# Side-chain variants of a nanobody against a CENP-V/GFA domain

The surface covered by the nanobody belonged to a CENP-V/GFA domain-containing protein from Hypocreales. It consisted of β-strands rich in isoleucine and valine, bordered by loops of more mixed chemistry and by the C-terminus.

Target sequence: MPLTGHCLCKAVTYTAAVDAPIITGYDHCDDCQRQSGSTYSLVAVVPKASLTINGPIKKWTGTAASGNAVHRLFCSECGSPIAHDPDGAPEIIALKAGTLDTEIKKTLKPDTEIWTAGKLPFCQEKLANAFEFMP

Starting nanobody sequence: QLQLVESGGGLVQAGGSLRLSCTASGSTYKEGWFRQGPGKEREFVASILVFDGSTYYADSVKGRFTISRDNAKNTLYLQMNSLKSEDTAVYYCAAKSIFGYEDKDLHWGKGTRVTVSS

Computed backbone of the complex, before any changes:
Amino acid sequence: MPLTGHCLCKAVTYTAAVDAPIITGYDHCDDCQRQSGSTYSLVAVVPKASLTINGPIKKWTGTAASGNAVHRLFCSECGSPIAHDPDGAPEIIALKAGTLDTEIKKTLKPDTEIWTAGKLPFCQEKLANAFEFMP
Amino acid sequence: QLQLVESGGGLVQAGGSLRLSCTASGSTYKEGWFRQGPGKEREFVASILVFDGSTYYADSVKGRFTISRDNAKNTLYLQMNSLKSEDTAVYYCAAKSIFGYEDKDLHWGKGTRVTVSS
Repeated sequence: MPLTGHCLCKAVTYTAAVDAPIITGYDHCDDCQRQSGSTYSLVAVVPKASLTINGPIKKWTGTAASGNAVHRLFCSECGSPIAHDPDGAPEIIALKAGTLDTEIKKTLKPDTEIWTAGKLPFCQEKLANAFEFMP
Repeated sequence: QLQLVESGGGLVQAGGSLRLSCTASGSTYKEGWFRQGPGKEREFVASILVFDGSTYYADSVKGRFTISRDNAKNTLYLQMNSLKSEDTAVYYCAAKSIFGYEDKDLHWGKGTRVTVSS
């Protein structure tokens, strides 16, 4: 069953032609907190080639600590963050998993958290694989 | 930090075979082997995409070397057949973590020495 989702206003829709994400996790980095406007970003990583996005998508390009560009995709109508698309790992893309269809996102089993150096002190949940920065 | 540990190097006669192994301490999306011969620059040998098994080979090793992965053991292999003296090198395991866009381009093992005698 493919992974499907949409932005808040539903103008952007997407389909990933996979049964499950490669990995699901929490990204506690400052950039992800700012992009999501939340305590951390819940990400579902899929092969980029599996993903089709329709609708008024826009991107903003930032720079990772490594110097690689990271393209952050969002709906131009409502601002919902959709994905981040890293040049440093061009075969994959990280969906902002809160935009997955509700029944799909309820099935997610995150097992990894990265950038725990940025983890906010009130976040008490600990996942099986935790990395201070990157794995 | 992602850590990579190679094993399986040694001395082997020309025409012989050897299998290298590399165990990763974390999740990766791309893994590969590079080698550095005496007085030469490090060169690409083979790579594999972890999520679909797609493989790529340098022309100099196509048909002789096979890269593969045991996902349950988180272990990368390089099966080297029909070895030649020019295959003598230190072989390095390399990987990119699944979230590697904010880290170094590649993570490297310490290397394992392969010597092909005539």

Every structure and binding effect described here was computed rather than measured. Residues are numbered sequentially along each chain, without an antibody numbering scheme. Each step mutated the template, meaning the best design up to that point.

In the starting model, binder I98 and F99 lay against the hydrophobic strands, while binder Y29, K30, L49 and F51 gathered around target E91.

## S97T + D105E

The S97T + D105E variant was predicted to bind worse than the template. Binder S97 had rested against target P135, and binder D105 had only grazed target N68. Although both mutations were conservative, the variant could not be placed reliably, so its contacts offered no explanation.

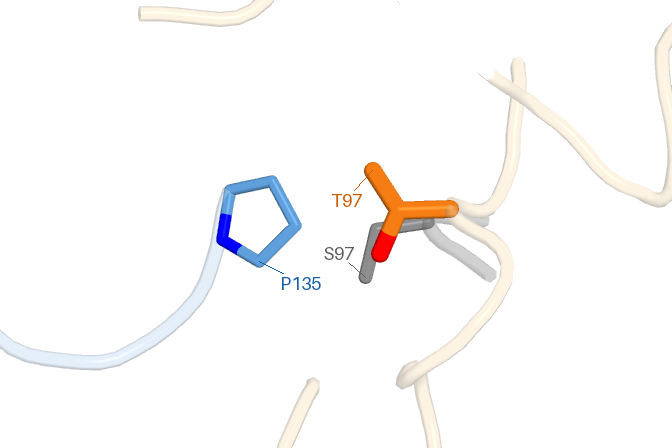
Binder S97T beside target P135, with the old side chain in gray, the new one in orange and the target in blue. The close-ups each come from a single predicted structure, whose polar contacts are dashed; the text goes by what most predictions agree on, which may be fewer bonds.

## F51I + I98Y

F51I + I98Y was computed to be strongly unfavorable. Binder F51 had touched target I22, P47, E91 and I92, while binder I98 had met target I22, I23 and V45. No dependable complex emerged. Removing one ring and adding another may have spoiled the fit around target I22.

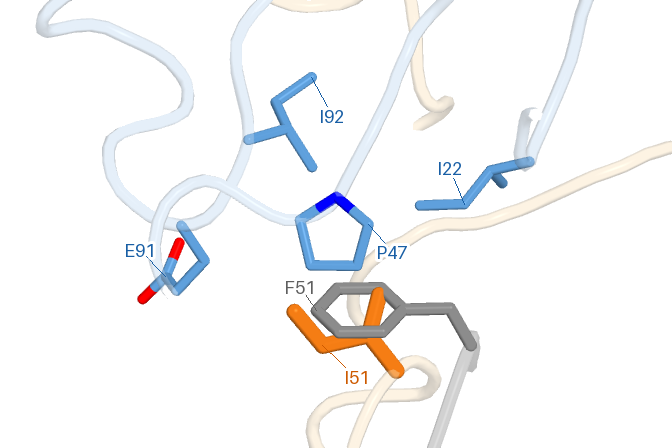
Binder F51I with target I22, P47, E91 and I92.

## Y29I + L49Y

With Y29I + L49Y, predicted affinity fell sharply. Binder Y29 had lain against target A89, E91 and I92 and hydrogen-bonded to E91, which binder L49 also touched. The variant's position was uncertain. Isoleucine cannot form that side-chain bond, and a tyrosine at 49 might have crowded the site.

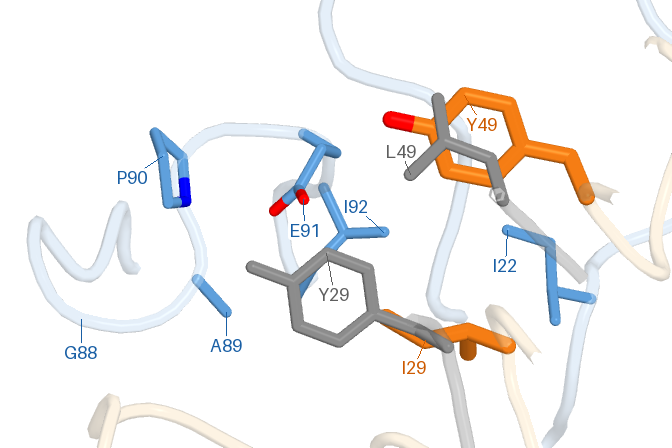
Binder Y29I + L49Y near target I22 and G88 through I92.

## Y29Q

When Y29Q was applied, modelled binding weakened greatly, and no reliable pose remained. Glutamine can donate hydrogen bonds, so polarity alone seemed a poor substitute for a ring resting on target A89, E91 and I92.

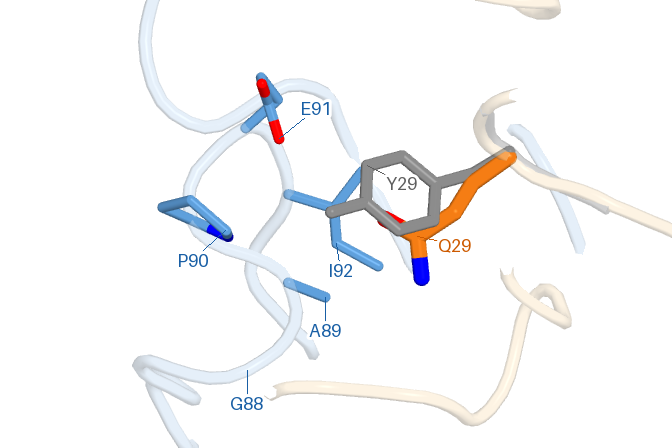
Binder Y29Q, laid onto the earlier design's pose, beside target G88 through I92.

## K96S + F99V

The computation for K96S + F99V gave much weaker binding. Binder K96 had hydrogen-bonded to the backbone of target G88, and binder F99 had spanned a patch including target I23, V43, V45, I114 and P135. The variant found no convincing placement. Both replacements were shorter and may have lacked the necessary reach.

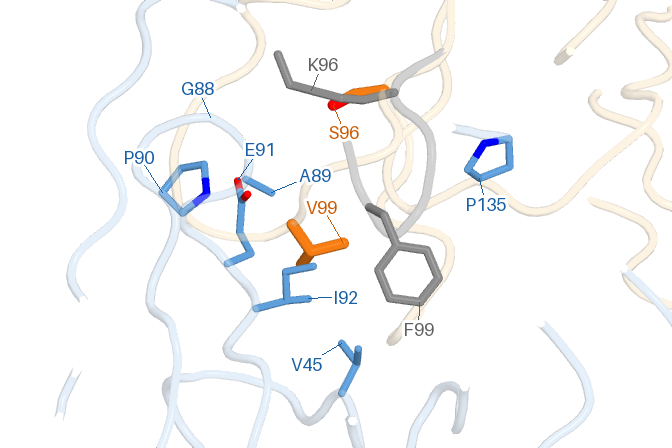
Binder K96S + F99V, laid onto the earlier design's pose, near target V45, G88, I92 and P135.

## E102Y + L106Y

Relative to the template, E102Y + L106Y was predicted to bind better, and both mutations were carried forward. Binder E102 had touched only target M134. The tyrosine kept that contact, reached target A64 and V70, hydrogen-bonded to target D27 and H84, and made a backbone hydrogen bond with target S66. Binder position 106 had no steady contact before or after, making position 102 the likelier contributor, although this step did not separate them.

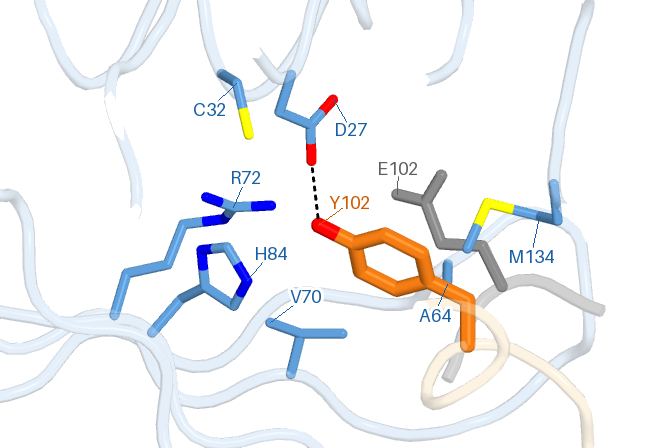
Binder E102Y among target D27, A64, V70, H84 and M134.

## Y29V + D103N

The Y29V + D103N variant was predicted to bind far worse, and its orientation was unresolved. Valine lacks the ring and hydroxyl that had engaged target E91. Binder D103 had made a backbone hydrogen bond with target N68, which asparagine could in principle retain, so suspicion fell mainly on position 29.

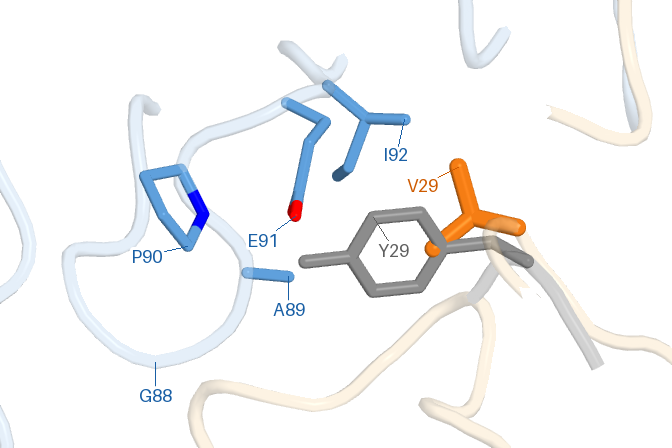
Binder Y29V beside target G88 through I92.

## S97T + Y102E

S97T + Y102E was unfavorable in the prediction. Binder T97 settled against target P135, which serine had scarcely reached in this template. Binder E102, however, kept only target M134 from the tyrosine's network, and binder Y101 switched its hydrogen bond from target H84 to D27. The losses at 102 plausibly outweighed the added packing.

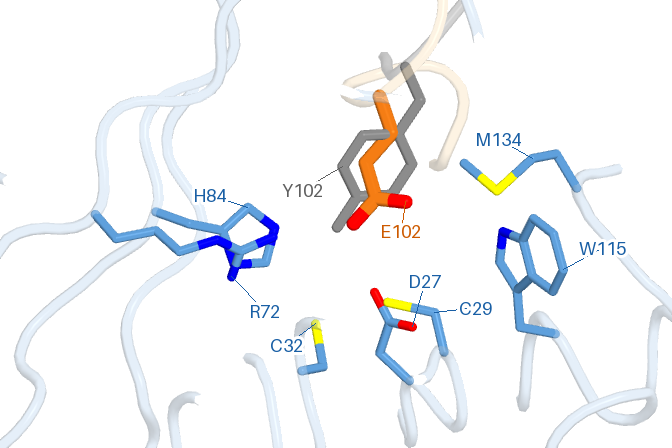
Binder Y102E with target D27, H84, W115 and M134.

## Y29R

With Y29R, expected affinity decreased steeply, and the model gave no trustworthy arrangement. Arginine could in principle pair with target E91, but a complementary charge apparently did not make up for the tyrosine's fit.

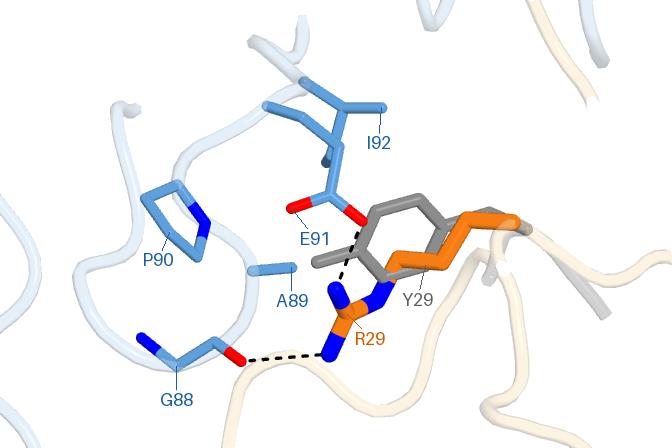
Binder Y29R beside target G88 through I92.

## S54T

When S54T was applied, predicted binding stayed about the same, and the mutation was not kept. Neither side chain engaged the target steadily, consistent with a position outside the interface. Elsewhere, binder S97 gained contact with target P135 without evident benefit.

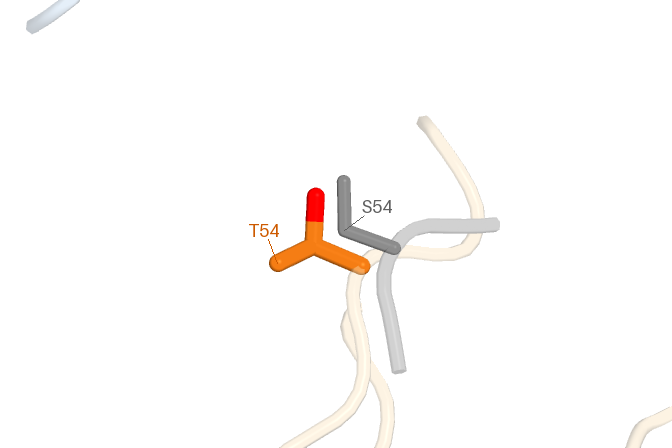
Binder S54T, with no target residue close enough to be drawn.

## Y101F + D103V

The computation for Y101F + D103V gave weaker binding. Binder F101 still lay against target H84, P86 and I92 but lost the hydrogen bond to H84. Binder position 103 traded its backbone bond with target N68 for contact with target M134, while binder F99 and Y102 lost touch with target V45 and A64, respectively. The missing hydroxyl may have mattered, but its effect was not isolated.

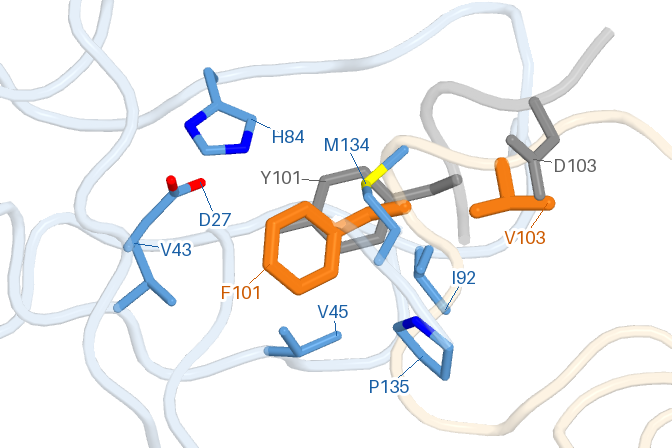
Binder Y101F + D103V near target D27, H84, I92 and M134.

## K96R

Relative to the template, K96R was predicted to bind better, and this variant became the new template. Arginine kept the hydrogen bond to the backbone of target G88. Nearby, binder S97 gained contact with target P135, and binder Y101 reached target I114 and hydrogen-bonded to target D27. Binder K30 lost its packing against target E91, and binder D103 its bond with target N68. The longer, broader side chain may have let the binder loop seat more favorably.

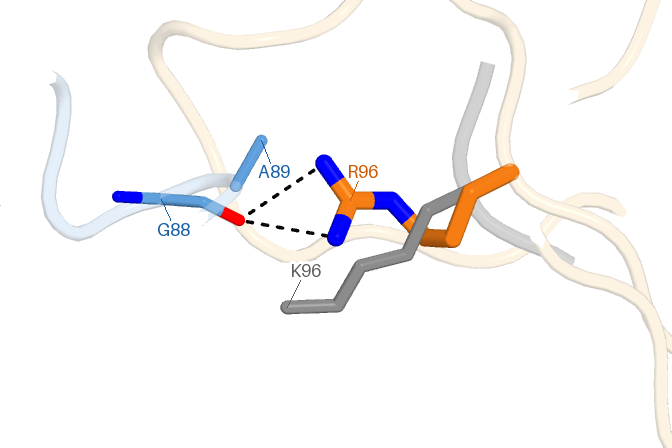
Binder K96R beside target G88 and A89.

## Y29K

The Y29K variant was predicted to bind far worse and could not be positioned with confidence. As with arginine, a flexible cation seemed unable to replace the flat ring and hydroxyl that tyrosine had presented to target A89, E91 and I92.

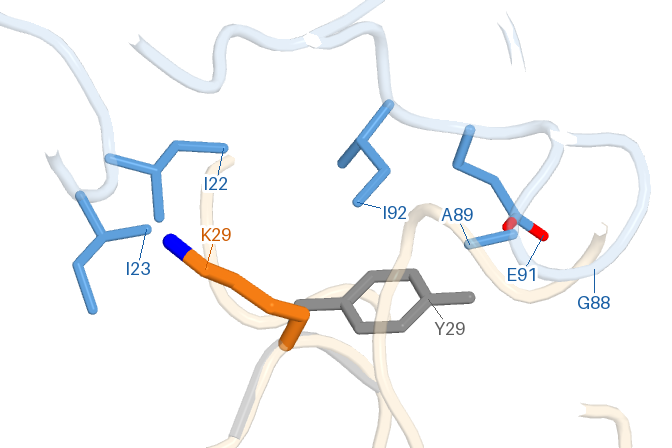
Binder Y29K, laid onto the earlier design's pose, near target I22, A89, E91 and I92.

## F99M + D103S

F99M + D103S was computed to be favorable, and both mutations entered the template. Binder M99 retained contact with target I23, G25, V43, T112, I114 and P135 but gave up T24 and V45. Binder Y101 now reached target V45 and formed a backbone-to-backbone hydrogen bond with target A89. Binder position 103 remained at the fringe of the interface. Flexible methionine may have made room for Y101, or serine may have relaxed the loop.

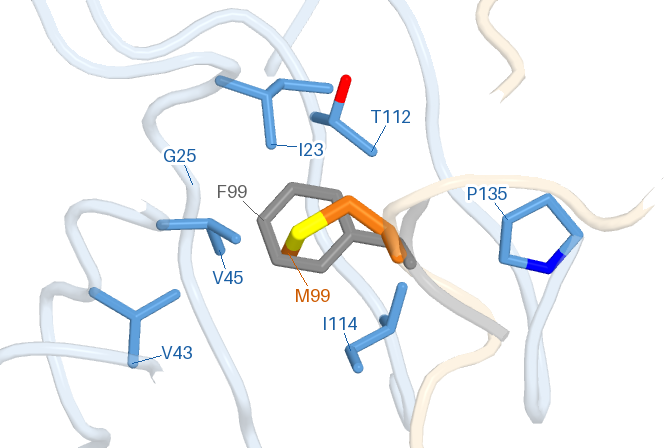
Binder F99M against target I23, G25, V43, V45, T112, I114 and P135.

## Y102E

With Y102E alone, predicted affinity decreased. Glutamate preserved the backbone hydrogen bonds with target S66 and N68 and still touched target A64 and M134. It lost contact with target C29, V70 and W115, however, and replaced a hydrogen bond to target D27 with a nearby like charge. Binder S97 also lost its bond to the backbone of target P135. This single mutation supported the value of tyrosine here, probably for both its packing and its compatibility with an acidic neighbor.

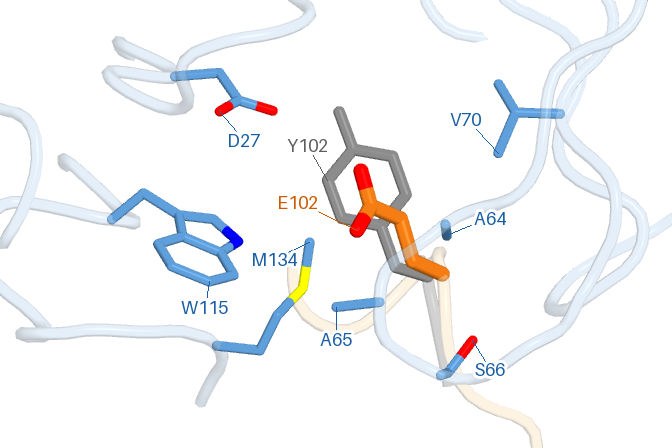
Binder Y102E among target D27, A64, S66, V70, W115 and M134.

## F51N + I98M

When F51N + I98M was applied, modelled binding weakened greatly. Binder N51 kept only target P47, losing I22, E91 and I92, while binder M98 held target I22 and I23 but lost V45 and I92. The hydrogen bonds from binder Y29 to target E91 and binder Y101 to target A89 also disappeared. Poorer hydrophobic coverage may have loosened the adjoining interface.

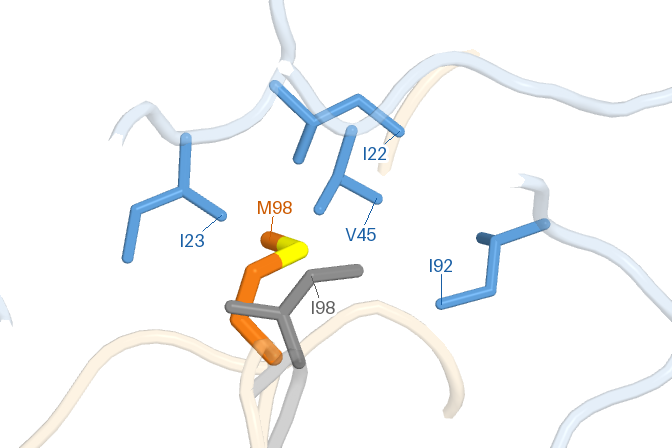
Binder I98M with target I22, I23, V45 and I92.

## The final design and the target's preferences

The best design carried K96R + F99M + E102Y + D103S + L106Y. It had a confidently modelled interface and was predicted to bind far better than the starting nanobody.

Final sequence: QLQLVESGGGLVQAGGSLRLSCTASGSTYKEGWFRQGPGKEREFVASILVFDGSTYYADSVKGRFTISRDNAKNTLYLQMNSLKSEDTAVYYCAARSIMGYYSKDYHWGKGTRVTVSS

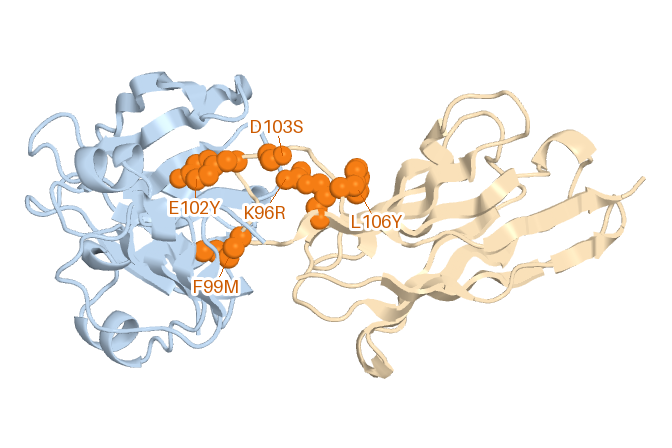
The final complex, with the target in pale blue, the binder in pale orange and the side chains that differ from the start as orange spheres.

The predictions favored hydrophobic coverage of the target's strands by binder F51, I98 and M99, with tyrosines joining packing to hydrogen bonding: Y29 at target E91, Y101 at target D27 and H84, and Y102 at target D27. Arginine was preferred to lysine at binder position 96, facing the backbone of target G88, and binder K30 supplied a salt bridge to target E91. Binder positions 54 and 106 made no steady contact, and 103 was peripheral.

The clearest changes to avoid were replacing binder Y29, where every variant tried fared far worse, and placing glutamate at binder position 102 beside target D27. With less certainty, because these mutations came in pairs, the predictions also disfavored removing the ring at 51, replacing isoleucine at 98, shortening 99 to valine and removing the hydroxyl at 101.